The target is an archaeal molybdopterin synthase sulfur carrier subunit, or possibly one domain of it. The binding site spans a face of its beta sheet, the neighboring loops and the C-terminal tail.

Target sequence: MPTIKVPAVLSGGGASSRVEVEGETLREAFDAHAAEHGKSLRDSVIEDGEIKEFINVYVDGDEVSDLEEPVDEGSQIRVIPAASGGSR

Starting binder, a helical protein of 80 residues: MKKKFLELIDSFNEEGLEYLEEENDADAFEAYQYPRLGEFMKTIRKQTKSEAEAKEVNRETDRRIARMLWNFEQEQKAKQ

Nothing here is measured: all structures and effects on binding are model predictions.

At the start, binder helix 3 lies across target F54, N56, Y58 and I80, with helix 2 alongside. Charged target residues, including K5, D62, E63 and R78, border this patch. Mutations always refer to the binder, and the starting design is the first running best.

## Variant 1

With E30I, R63K and E73N, the complex is predicted to form far less readily. Binder E30 originally makes a salt bridge with target R78, and binder E73 pairs with target K5 and R78. The variant has no reliable placement on the target. Removing both acids from this basic patch is a plausible cause, though R63K is not tested separately.

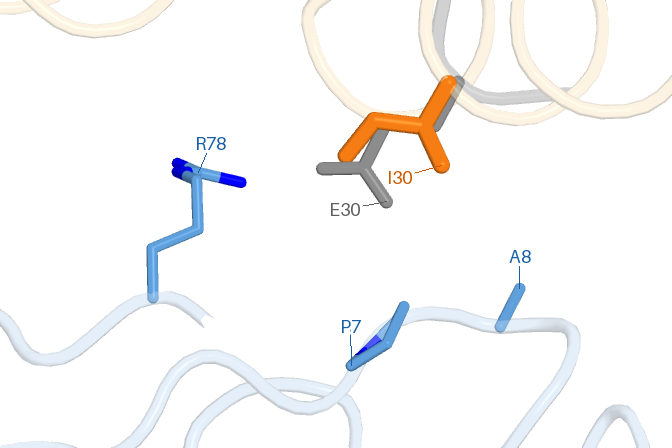
E30I near target P7, A8 and R78, overlaid on the earlier pose, with the old side chain gray, the new one orange and target residues blue. Only one of the repeated predictions is pictured each time, with dashes for its possible hydrogen bonds; the text counts only contacts that most of the models share.

## Variant 2

The R63T binder is predicted to bind more strongly than the running best. On helix 3, arginine offers target Y58 only a backbone hydrogen bond. Threonine keeps it, adds another hydrogen bond and packs against that residue, probably because its short, branched, hydroxyl-bearing side chain fits close to the ring. Binder I65 also gains contact with target I80. R63T is carried forward.

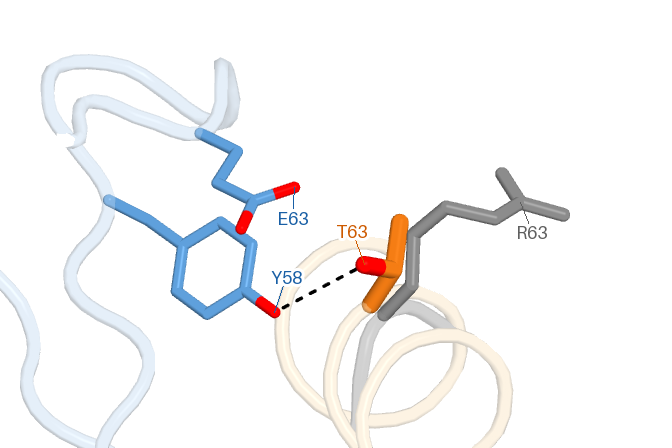
R63T with target Y58 and E63.

## Variant 3

The modeled complex suggests that A54F, K55Y and D62N together leave binding about unchanged. The binder's new F54 reaches target G85. Binder Y55 rests against target F54 but gives up lysine's salt bridge to target E53, while binder N62 keeps aspartate's hydrogen bond to target N56. Binder R45 and N58 lose contact with target F54, so gains and losses may cancel. The running best stays.

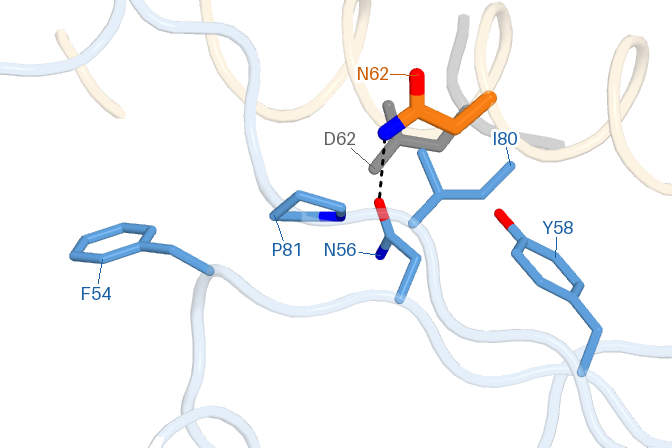
D62N with target F54, N56, Y58, I80 and P81.

## Variant 4

With D27E, K55Y and D62N, predicted engagement with the target intensifies greatly. This time binder Y55 packs against target F54 and A82 and hydrogen bonds to target N56. Binder N58 settles against target A82 and bonds to the A83 backbone. On helix 2, E27 only grazes target S16, to which aspartate was hydrogen bonded.

Since variant 3 shares K55Y and D62N, the difference lies in adding D27E, omitting A54F or both. A bulky residue at binder position 54 may keep the target's tail from seating. All three mutations are carried forward.

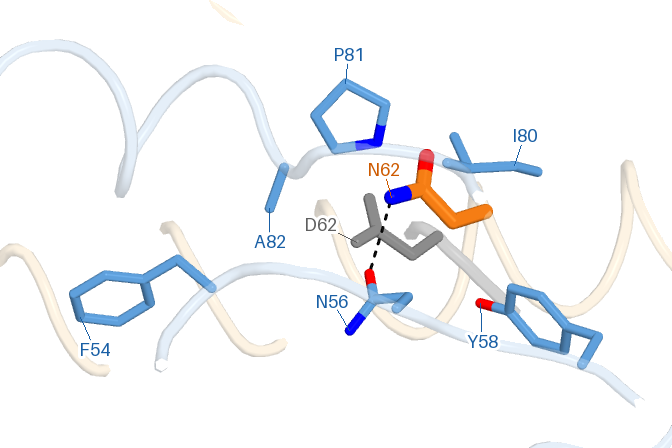
D62N with target F54, N56, Y58, I80, P81 and A82.

## Variant 5

Relative to the running best, Y55W, N58M and W70H seem to strongly disfavor complex formation in the model. Binder W55 retains the packing but loses tyrosine's hydrogen bond to target N56. Binder M58 no longer holds the target's tail, and the smaller H70 loses target Q76. The lost polar contacts may matter, but no single mutation can be blamed.

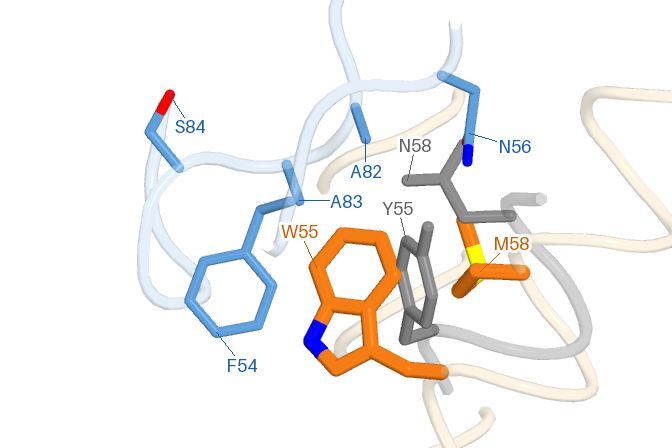
Y55W and N58M with target F54, N56, A82, A83 and S84.

## Variant 6

For Y55K, the predicted call is reduced binding. The restored lysine lies against target E53 and F54, without tyrosine's contacts to target N56 and A82. The pose shifts, and binder N58 releases the tail. This isolated reversal supports a role for tyrosine, whose ring and hydroxyl can supply both packing and a hydrogen bond.

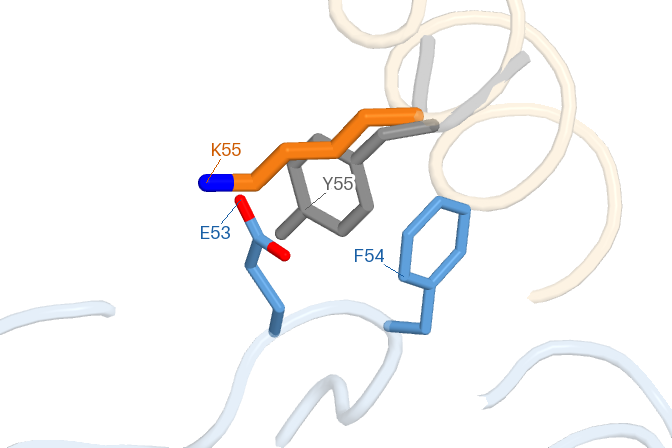
Y55K with target E53 and F54, the old binder overlaid on the new pose.

## Variant 7

With R36L and N58S, the complex is expected to form much less readily. Binder position 36 makes no lasting target contact in either form. Serine at 58 seems too short to replace asparagine against target A82 and the A83 backbone, and binder Y55 also loses target N56 and A82. N58S is the likelier cause, although an indirect effect of R36L remains possible.

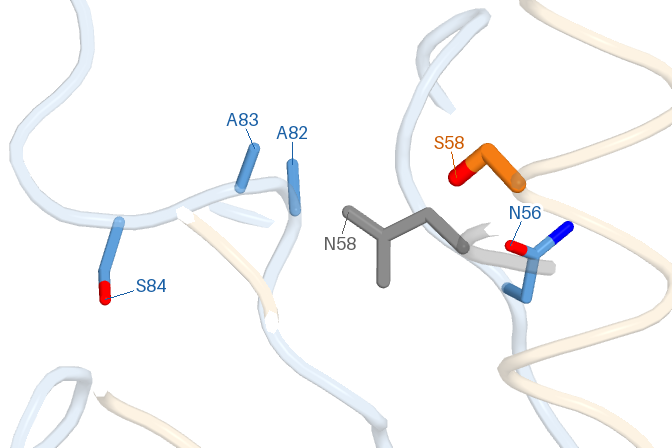
N58S with target N56, A82, A83 and S84.

## Variant 8

The R59Q binder is predicted to bind far more weakly than the running best. Arginine packs against target E63 and forms a salt bridge with it, whereas neutral glutamine hydrogen bonds to target N56. Binder Y55 loses its own bond to N56, and both Y55 and binder N58 leave target A82. The salt bridge may help hold this end of helix 3 in place.

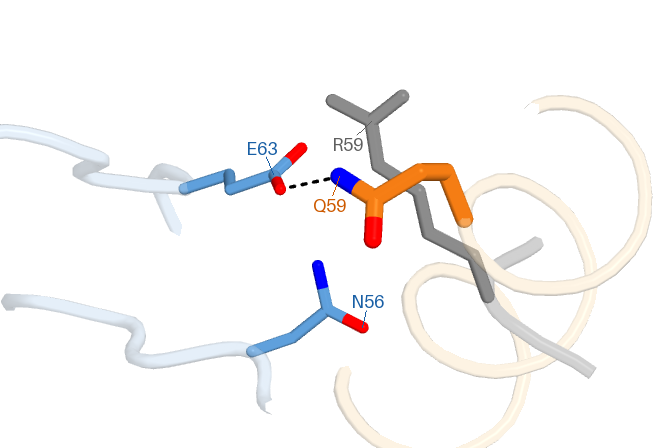
R59Q with target N56 and E63.

## Variant 9

The modeled complex suggests that R67L with K77R loosens binding considerably. Binder R67 lies against target G61 and pairs with target D62, but leucine finds no stable contact on this acidic loop. Either residue at binder position 77 merely brushes target Q76, so the lost charge pair is the more likely explanation. Farther away, binder Y55 again loses target N56 and A82.

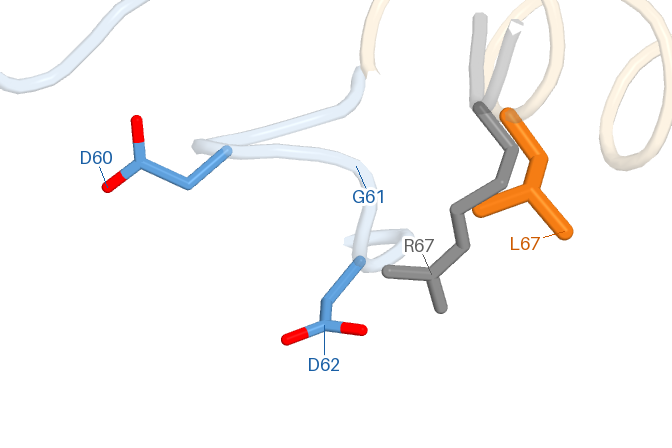
R67L with target D60, G61 and D62.

## Variant 10

With Y55K, N62D and T63R, predicted engagement fades sharply. All three restore starting residues. Binder K55 lacks the contacts to target N56 and A82, R63 keeps only the backbone bond to target Y58, and binder N58 leaves the tail. Binder D62 still hydrogen bonds to target N56. The result agrees with variants 2 and 6 and shows that D27E alone cannot sustain the predicted gains.

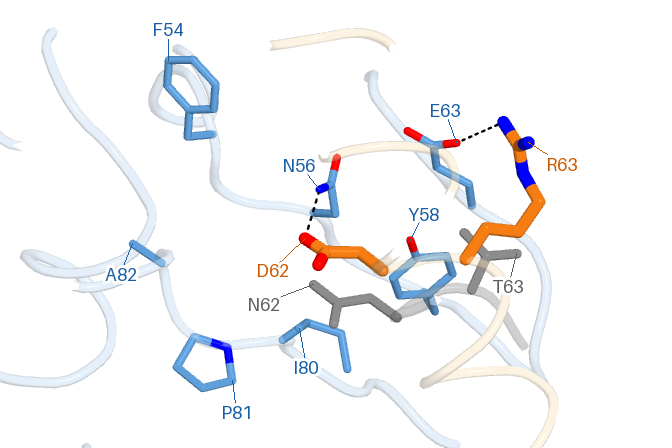
N62D and T63R with target F54, N56, Y58, E63, I80, P81 and A82.

## Variant 11

Relative to the running best, E30R and A66L are predicted to heavily disfavor complex formation. The model finds no dependable binding arrangement. Arginine at binder position 30 would put a positive charge where glutamate pairs with target R78. Leucine at 66 may crowd target Y58, against which alanine fits. Either could be responsible.

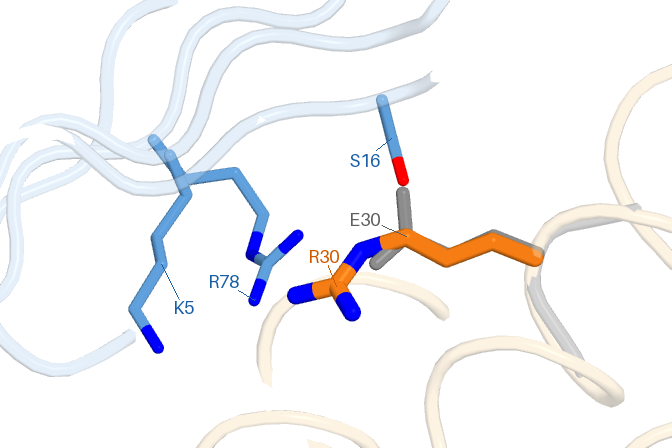
E30R near target K5, S16 and R78, overlaid on the earlier pose.

## Variant 12

For Y34F, R45K and L69P, the predicted call is greatly reduced binding. Binder F34 keeps target I80 but loses P7, and K45 lacks arginine's hydrogen bond to the target A83 backbone. Binder P69 hardly reaches target R78, against which leucine packs. Proline also lacks the backbone NH that a helix needs and may distort helix 3, though these effects cannot be separated.

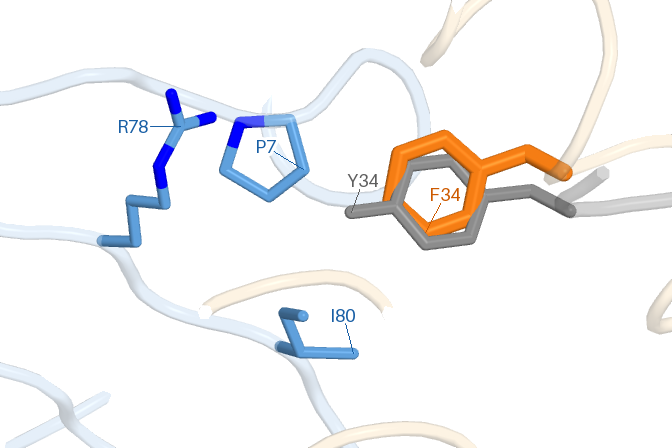
Y34F with target P7, R78 and I80.

## Variant 13

With A54G and N62D, the complex is predicted to form far less readily, and its geometry is uncertain. Binder A54 has no persistent target contact, but glycine could destabilize its helix. Aspartate at binder position 62 brings a charge beside target I80 and cannot donate hydrogen bonds as asparagine does. It is compatible with a bound pose in earlier designs, so it may not explain this result alone.

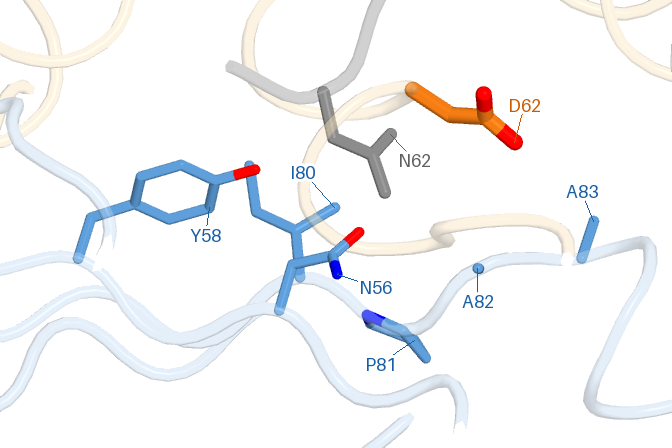
N62D near target N56, Y58, I80, P81, A82 and A83, overlaid on the earlier pose.

## Variant 14

The binder with E14Q and E27Y is predicted to bind more strongly than the running best. Position 14, on helix 1, stays clear of the target. Binder Y27 packs against target R18, a partner well suited to an aromatic ring, where glutamate only skimmed target S16. Binder E30 now packs against and hydrogen bonds to S16. The contacts point to E27Y, though it is not isolated. Both mutations are carried forward.

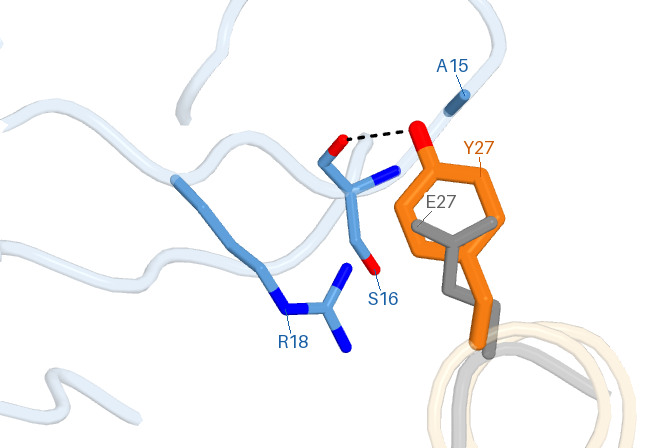
E27Y with target A15, S16 and R18.

## Variant 15

The modeled complex suggests that E30L, E51R and A66G loosen binding drastically, leaving no trustworthy pose. In the running best, binder E30 engages target S16, R18 and R78 through polar contacts that leucine cannot make. Glycine at binder position 66 removes the methyl group that meets target Y58. Binder E51 has only marginal contact with the tail, so its part is unclear.

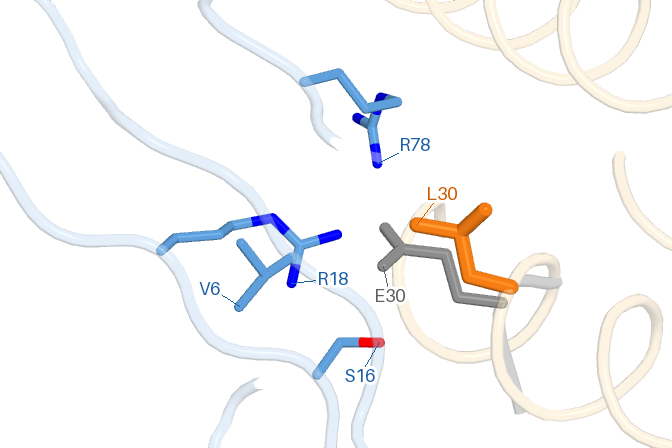
E30L near target V6, S16, R18 and R78, overlaid on the earlier pose.

## Variant 16

The N62K variant's predicted engagement drops steeply, and the model cannot place it with confidence. In the running best, binder N62 packs against target I80 and hydrogen bonds to target N56 and the P81 backbone. Lysine is probably too long for this enclosed spot, and its charge would be costly to bury.

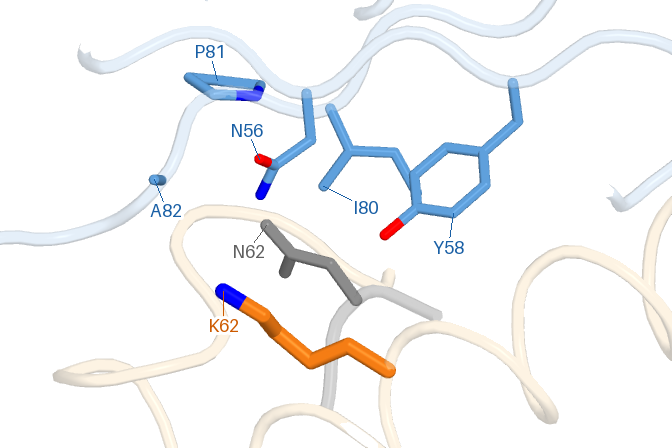
N62K near target N56, Y58, I80, P81 and A82, overlaid for comparison.

## Variant 17

Relative to the running best, N58F seems to strongly disfavor the modeled complex. Phenylalanine packs against target F54 and A82 but loses asparagine's hydrogen bond to the A83 backbone. Binder N62 also loses its bond to target P81, and binder E30 its salt bridge to target R18. As with methionine and serine, the result suggests that this position needs an amide of the right reach.

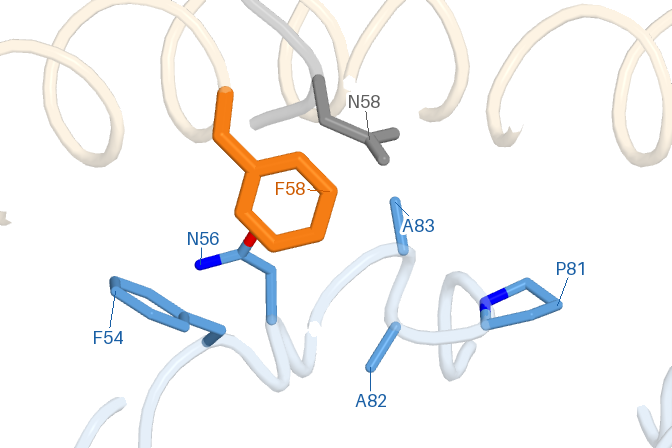
N58F with target F54, N56, P81, A82 and A83.

## Variant 18

For E30L, A66Y and W70N, the predicted call is much weaker binding, with no well-defined pose. Binder L30 again removes the acid facing target R18 and R78. Binder Y66 may collide with target Y58, and N70 offers little of the surface that tryptophan lays over target D60, G61 and Q76. Their separate contributions are unknown.

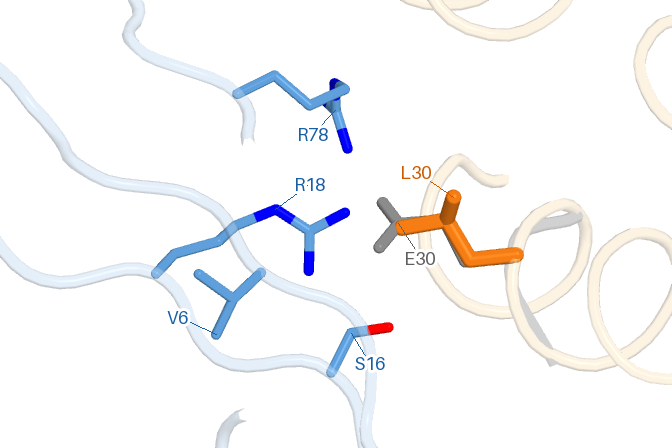
E30L near target V6, S16, R18 and R78, overlaid on the earlier pose.

## The resulting design

The overall best is variant 14, which differs from the start by E14Q, D27Y, K55Y, D62N and R63T. It is predicted to bind far better than the starting design, with a confidently modeled interface.

Final sequence: MKKKFLELIDSFNQEGLEYLEEENDAYAFEAYQYPRLGEFMKTIRKQTKSEAEAYEVNRETNTRIARMLWNFEQEQKAKQ

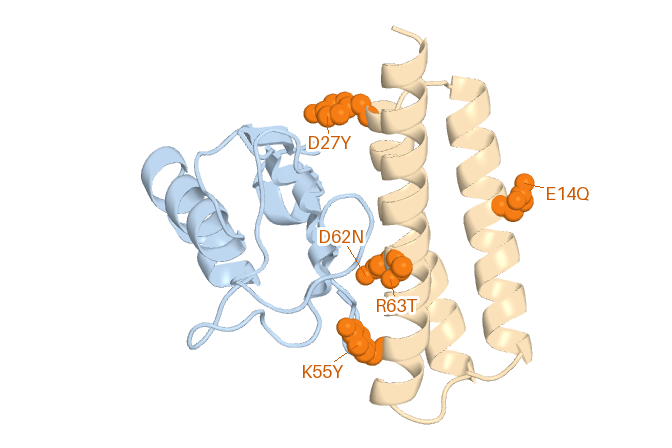
The final complex, with the target pale blue, the binder pale orange and side chains that differ from the start as orange spheres.

## What this target wants

The predictions favor a helix 3 that combines close packing with neutral hydrogen bonding groups. Single mutations support binder Y55 against target F54, N56 and A82, binder N58 against the tail, binder N62 between target N56 and P81, and binder T63 against target Y58.

Around this center, they favor complementary charges: binder R59 for target E63, binder R67 for target D62, and binder E30 and E73 for the basic patch of target K5, R18 and R78. Of these, only R59 is tested alone. Further packing comes from binder Y27, Y34, I65, A66, L69 and W70.

The predictions argue against lysine at binder positions 55 and 62, and against trading the hydrogen bond of N58 for hydrophobic bulk. On the weaker evidence of combined mutations, they also discourage removing the acid at 30, changing the size of A66, and putting glycine or proline in helix 3.